Client: Which surface of the target, a hemerythrin-like domain-containing protein from Burkholderiales, does this minibinder cover?
Target: MSPLHAAPTAGFDAPFELMGACHERMARTLALLVRLGAHVAAHGCDGQARDAAGDVLRYFTLAAPLHHEDEERHVLPRLRERGQGALADRLGAEHREMEAQWAAIAPALEAIRDGRLRDDELPGARERWDRFATLYRGHIEVEDHAAYPAALEALTGPELQTMGAEMAGRRKTPWPVTPRDEAAPPSR
Starting binder: RLSLLQRELLEDLIEAYDEYLEEYGDEDDEDDEDADDFRDILEEFDEEELAEFLNENIETFLIMAHILRRNPREFREFRRYFREEMREFRRERR

Modelled complex:
């Protein structure tokens, strides 16, 4: 008599899986940003460059802040509860640094999207983009291998469901946190 | 016009829809055979309108596509949600 409906879905009832998927998208978008620099150097602000700049802008302006909020609400506090306050402080400070670096790099991306970045602006922009990507990739690596496992160990089943419900509610999604066919309330 | 990110998102949604129909299409047809073809819903947008719509909720749609690729049954609720969001998007613009 195996509990058929106990298996988690990759929805908001498994919020660390969703946050991990967001990291995969972030990594792909950072790679796009770095490739964009090489592309503009070789080809200028052609259609591909303009589209790529728009995608990078959309992702880090519209999507990344929700992801950082998930972490600050649900991951960093759990690290502190487990005696890893220094790690939590580091990750929080990196979020602030990422915000500052994003504000510094977004104007050059806007210029590329609009087809108007000057050749003499590109080398400095690429250096800032490489620094941003390096910071972000290192940040994600620490989260995937240290912070997320530690935070997950600190959460009970009900707390994990509360986390998922908060994430879903902040995004106004249609799906419930609990599995659709779950009849019994969760106990642990 | 659709960007690469938006095209990839739509491809994921279409693949999830096709998986949903393949596995659950009989259940979908029991209620209304003519309603709710997801491709027809997408075709109601012109390309610029669709791009704007996707951008307003881009992070949420990316998460939903991830969920749907692993849980095709959930496409039934997603399709209703998508129609409701589309209707609200158009109401705000006239």

Consultant: It covers a helical face bearing Leu18, Arg25, Asp55, Tyr59 and Arg171, plus loops carrying Phe12 and Trp175. Every structure and binding outcome here comes from computation, not measurement.

Client: Is phenylalanine in place of the binder's Ile63 likely to harm binding?

Consultant: Yes, likely harmful. Ile63, in the binder's fourth helix, nestles against the target's Phe12, Cys22 and Arg171. The ring keeps Arg171 but trades the others for Leu18, Met167 and Ala168, suggesting it is too bulky for the original niche.

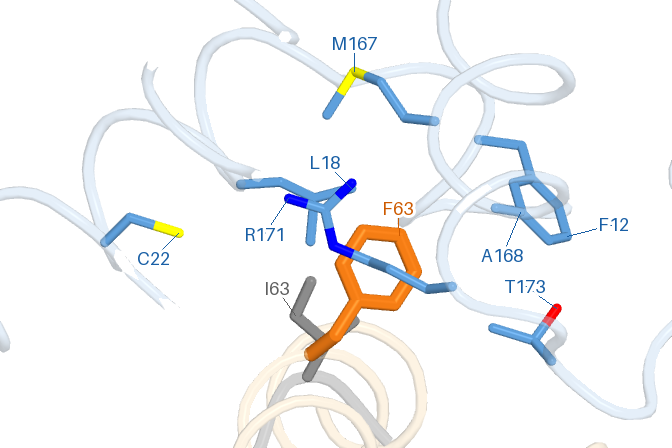
Phenylalanine in place of Ile63 near the target's Phe12, Leu18 and Arg171, with the old side chain gray, the new orange and target residues blue. Only one of the repeated predictions is pictured each time, with dashes for its possible hydrogen bonds; the description keeps to bonds found in a majority of the models.

Client: Characterise the effect of aspartate in place of Ile63.

Consultant: Very unfavourable: predicted binding suffers badly, and the mutant has no reliable docked position. Burying a charge beside the target's Phe12 and Cys22 probably costs more than nearby Arg171 could repay.

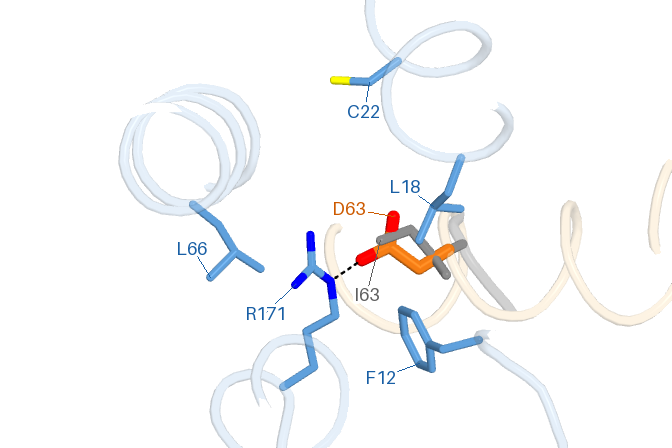
Aspartate in place of Ile63, with the target's Phe12, Cys22 and Arg171.

Client: True or false: arginine in place of the binder's Glu59 would cost some binding.

Consultant: True, much of the predicted binding is lost. This fourth-helix glutamate forms a salt bridge with the target's Arg171 and touches its Ala63 and Leu66. Arginine would put like charges together, which may be why no convincing complex emerges.

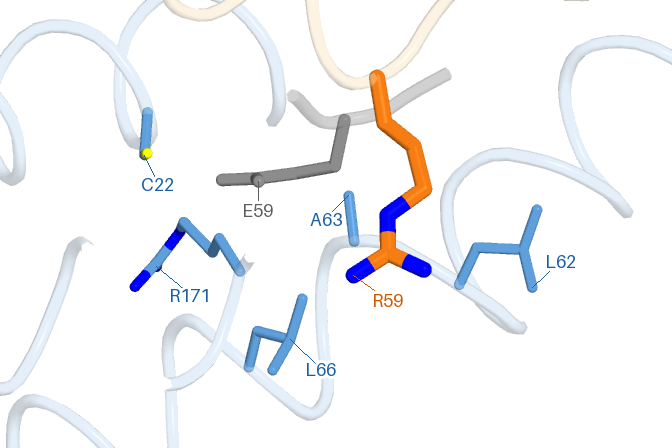
Arginine in place of Glu59, with the target's Ala63, Leu66 and Arg171.

Client: Is valine in place of the binder's Arg1 likely to be harmful?

Consultant: No, likely neutral. The salt bridge to the target's Asp51 goes, and valine finds no lasting partner. An ion pair on a loose chain end is presumably worth little. The starting design remains the running best.

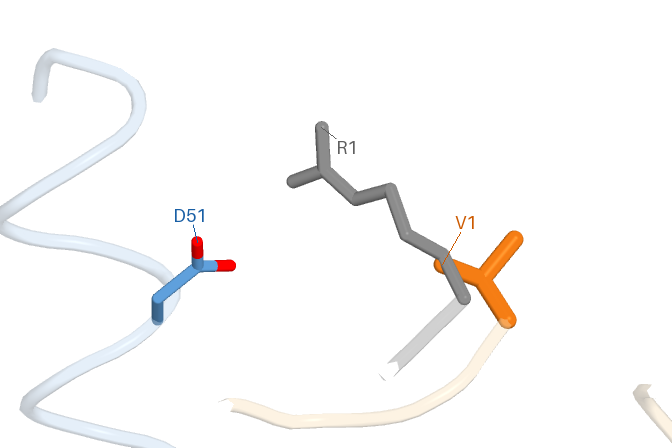
Valine in place of Arg1, with the target's Asp51.

Client: What is the effect of proline in place of the binder's Met64?

Consultant: Unfavourable: modelled binding suffers. Methionine lies against the target's Thr173 and Trp175, whereas proline meets Leu18 in a shifted complex, and the binder's Glu8 loses its salt bridge to the target's Arg25. Proline may distort the fourth helix as well as removing useful packing.

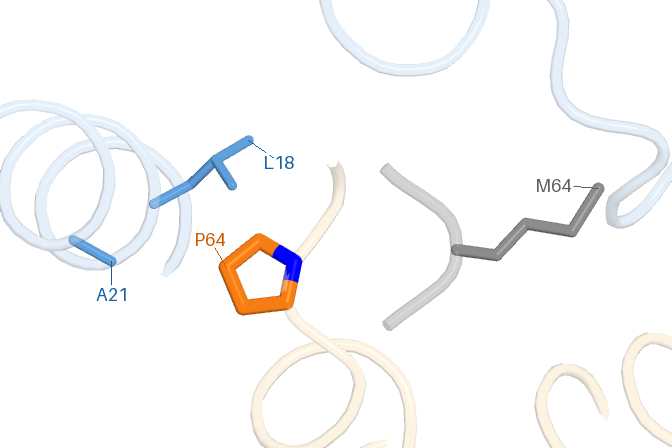
Proline in place of Met64 near the target's Leu18 and Ala21, with the old binder laid onto the new pose.

Client: True or false: proline in place of the binder's Leu5 would weaken binding.

Consultant: True, the predicted loss is large, with no dependable binding arrangement. Leu5, in the first helix, touches the target's Arg25 and Asp55 and hydrogen-bonds to Asp55 through its backbone. Proline has no amide hydrogen to donate, a plausible cause.

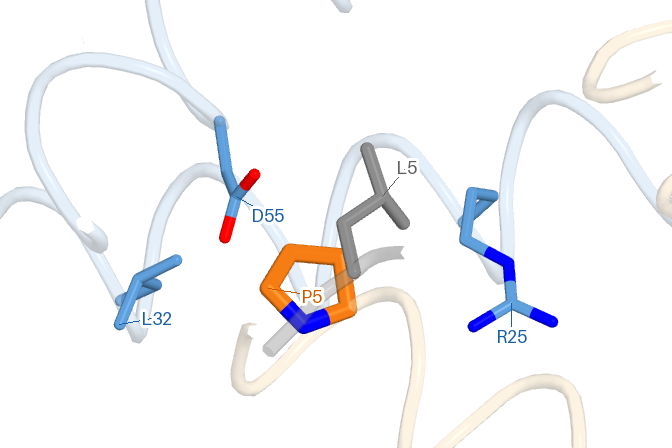
Proline in place of Leu5, with the target's Arg25 and Asp55.

Client: Is phenylalanine in place of the binder's Leu62 likely to be harmful?

Consultant: No, likely beneficial. At this fourth-helix position, leucine rests on the target's Tyr59, while phenylalanine lies against Arg25. An aromatic face suits arginine's flat, charged group, which may explain the gain despite a lost backbone hydrogen bond from the binder's Leu4 to the target's Asp55. This mutant becomes the running best.

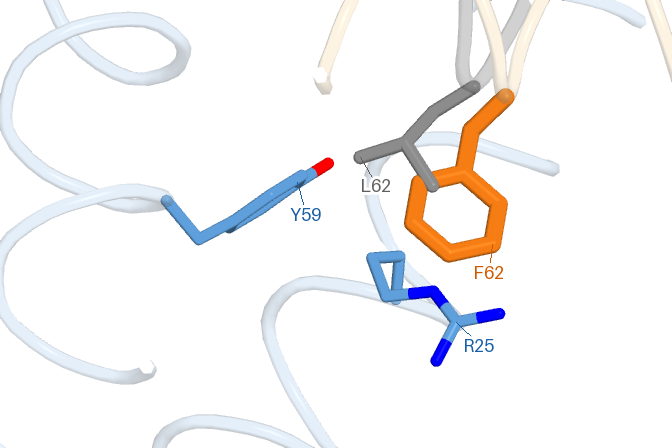
Phenylalanine in place of Leu62, with the target's Arg25 and Tyr59.

Client: With Phe62 present, characterise phenylalanine in place of the binder's Ile63.

Consultant: Very unfavourable: predicted binding falls far below the running best. Again the ring leaves the target's Phe12 and Cys22 for Met167 and Ala168, and the binder's Glu8 also parts from the target's Arg25. The niche still seems to prefer the smaller, branched side chain.

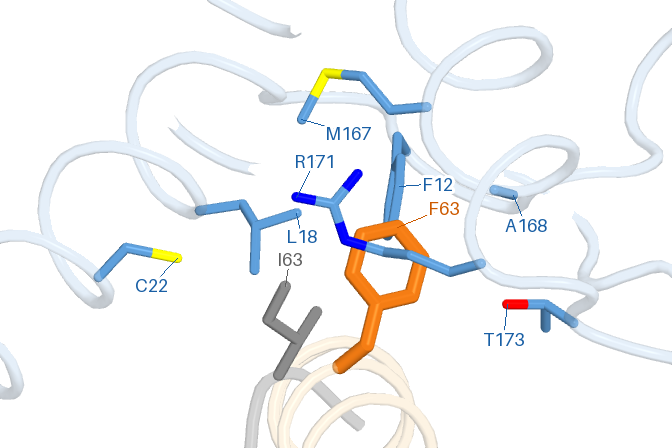
Phenylalanine in place of Ile63, with the target's Phe12, Cys22, Met167 and Ala168.

Client: True or false: methionine in place of the binder's Glu59 would cost some binding.

Consultant: True, a great deal is predicted to go. Methionine keeps glutamate's contacts with the target's Tyr59 and Ala63 but cannot form the salt bridge to Arg171. That points to the negative charge as what matters.

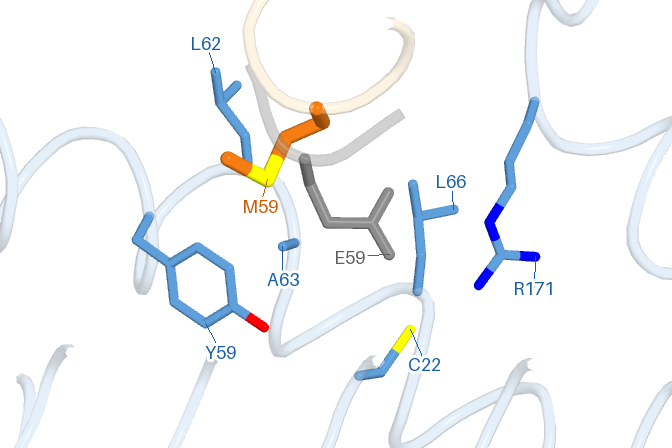
Methionine in place of Glu59, with the target's Tyr59, Ala63 and Arg171.

Client: Is lysine in place of that same Glu59 likely to be harmful?

Consultant: Yes, likely very harmful, and the mutant cannot be placed with confidence. Like arginine, lysine would offer the target's Arg171 a positive charge where it had an acidic partner.

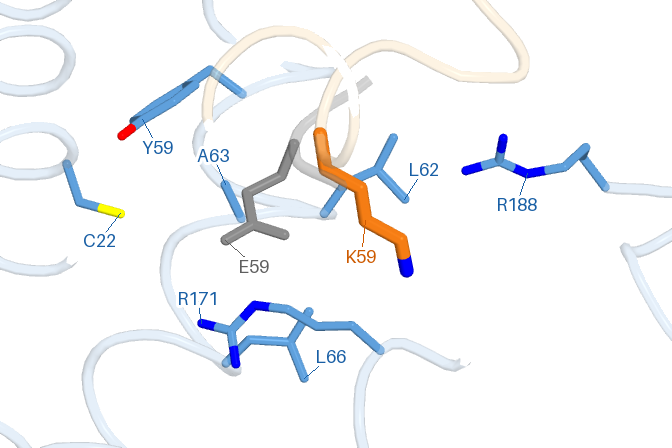
Lysine in place of Glu59, with the target's Tyr59, Ala63 and Arg171.

Client: Characterise methionine in place of the binder's Leu5.

Consultant: Favourable: predicted binding improves. Methionine preserves the backbone hydrogen bond and packing with the target's Asp55, and exchanges Arg25 for Tyr59. Its flexible, sulfur-bearing chain may fit that aromatic ring well. The running best now carries Met5 and Phe62.

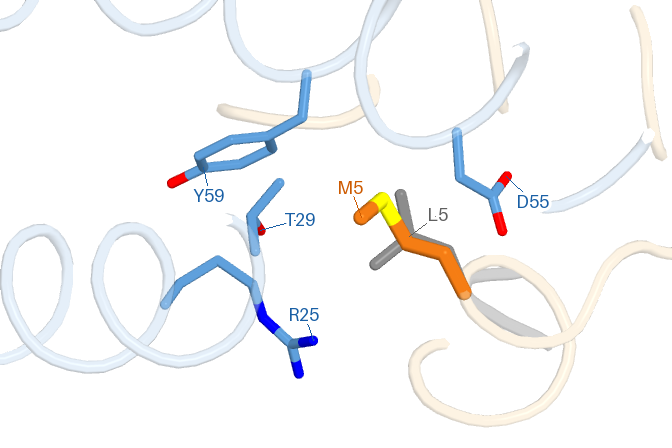
Methionine in place of Leu5, with the target's Arg25, Asp55 and Tyr59.

Client: True or false: glutamate in place of the binder's Ile58 would reduce binding.

Consultant: True, predicted binding drops. This fourth-helix isoleucine covers the target's Tyr59 and Leu62. Glutamate instead pairs with the target's Arg58, and the binder shifts. The new salt bridge apparently cannot make up for the hydrophobic contact.

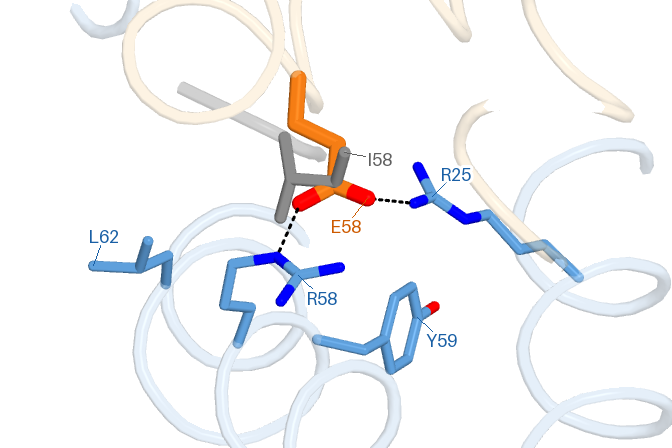
Glutamate in place of Ile58, with the target's Arg58, Tyr59 and Leu62.

Client: Is tryptophan in place of the binder's Ile67 likely to be harmful?

Consultant: Yes, likely harmful. Further along the fourth helix, Ile67 sits among the target's Gly11, Phe12, Leu18 and Trp175. Tryptophan gives these up for a hydrogen bond to Asp13, probably because it is too large for the hollow.

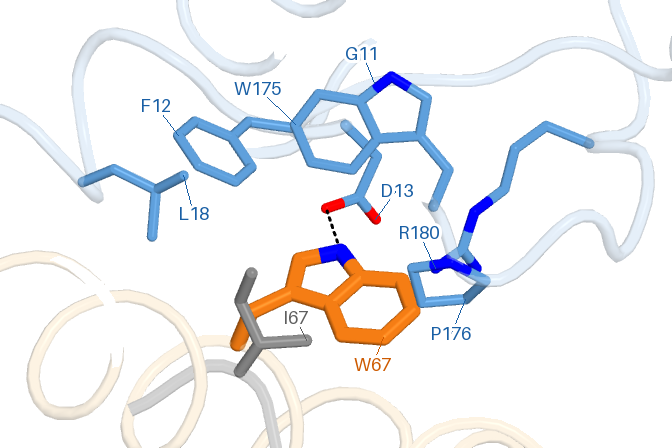
Tryptophan in place of Ile67, with the target's Phe12, Asp13, Leu18 and Trp175.

Client: What is the effect of serine in place of the binder's Thr60?

Consultant: Neutral: predicted binding is about unaltered. From the fourth helix, threonine leans on the target's Arg171, while serine only grazes it and Lys172. The binder's Tyr81 and Glu85 gain polar contacts with that lysine, perhaps compensating. Thr60 stays.

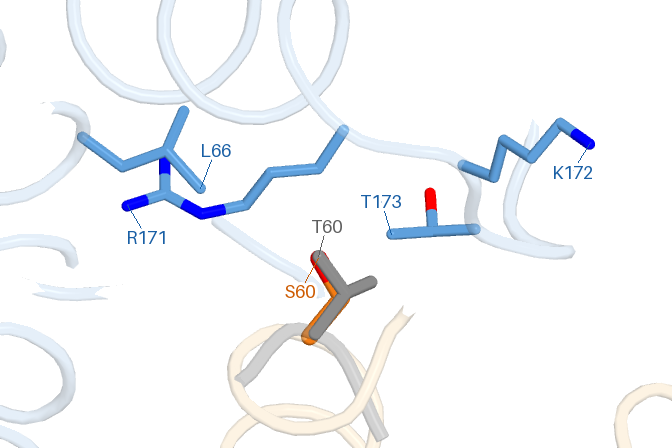
Serine in place of Thr60, with the target's Arg171 and Lys172.

Client: True or false: alanine in place of the binder's Glu74 would cost some binding.

Consultant: False, predicted binding is retained. This fifth-helix position loses its hydrogen bond to the target's Trp175 but still touches that residue, so the bond appears dispensable. With no clear gain, Glu74 stays.

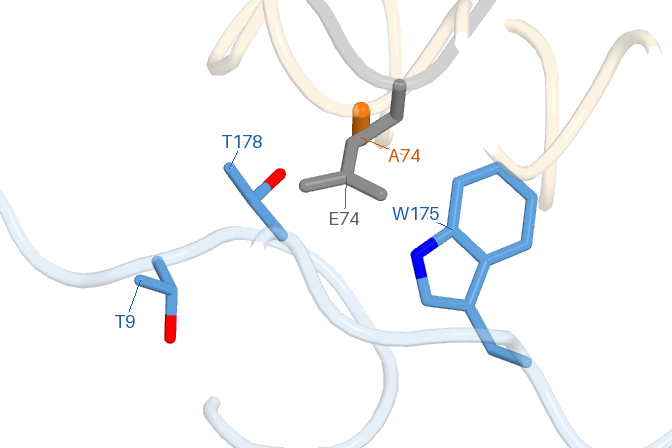
Alanine in place of Glu74, with the target's Trp175.

Client: Is lysine in place of the binder's Glu8 likely to be harmful?

Consultant: Yes, likely very harmful. Glu8, in the first helix, forms salt bridges with the target's Arg25 and Arg28. Lysine holds no stable contact and the binder moves, consistent with attraction turning into repulsion.

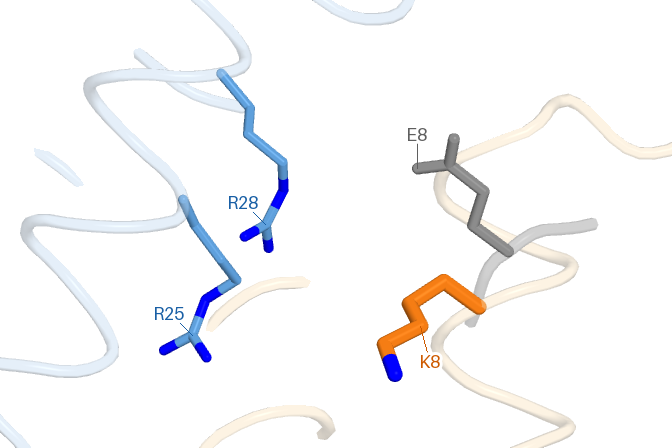
Lysine in place of Glu8, with the target's Arg25 and Arg28.

Client: Which design is best overall?

Consultant: The mutant with methionine in place of Leu5 and phenylalanine in place of Leu62. Its modelled interface is confident, and it is predicted to bind far better than the start.
Final binder: RLSLMQRELLEDLIEAYDEYLEEYGDEDDEDDEDADDFRDILEEFDEEELAEFLNENIETFFIMAHILRRNPREFREFRRYFREEMREFRRERR

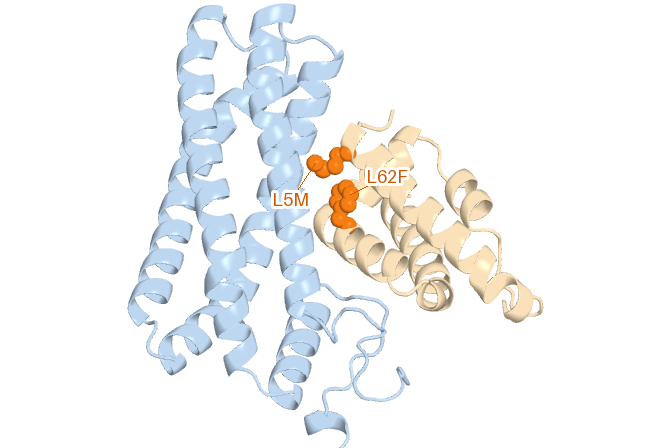
The whole final complex, with the target pale blue, the binder pale orange and the side chains that differ from the start as orange spheres.

Client: So what does this target want from a binder?

Consultant: The predictions favour acidic side chains facing its arginines: the binder's Glu8 at Arg25 and Arg28, and its Glu59 at Arg171. They also favour moderately sized hydrophobic groups, with the binder's Ile63 and Ile67 against the target's Phe12 and Leu18, its Ile58 against the target's Tyr59 and Leu62, and its Met64 beside Trp175. An aromatic ring at binder position 62 suits the target's Arg25, and methionine at position 5 reaches the target's Tyr59 while keeping the backbone bond to Asp55.

Binder positions 1, 60 and 74 tolerate the smaller residues tried. The swaps to avoid, by these predictions, are a positive charge at 8 or 59, loss of the acid at 59, an acid at 58 or 63, a bulky ring at 63 or 67, and proline at 5 or 64.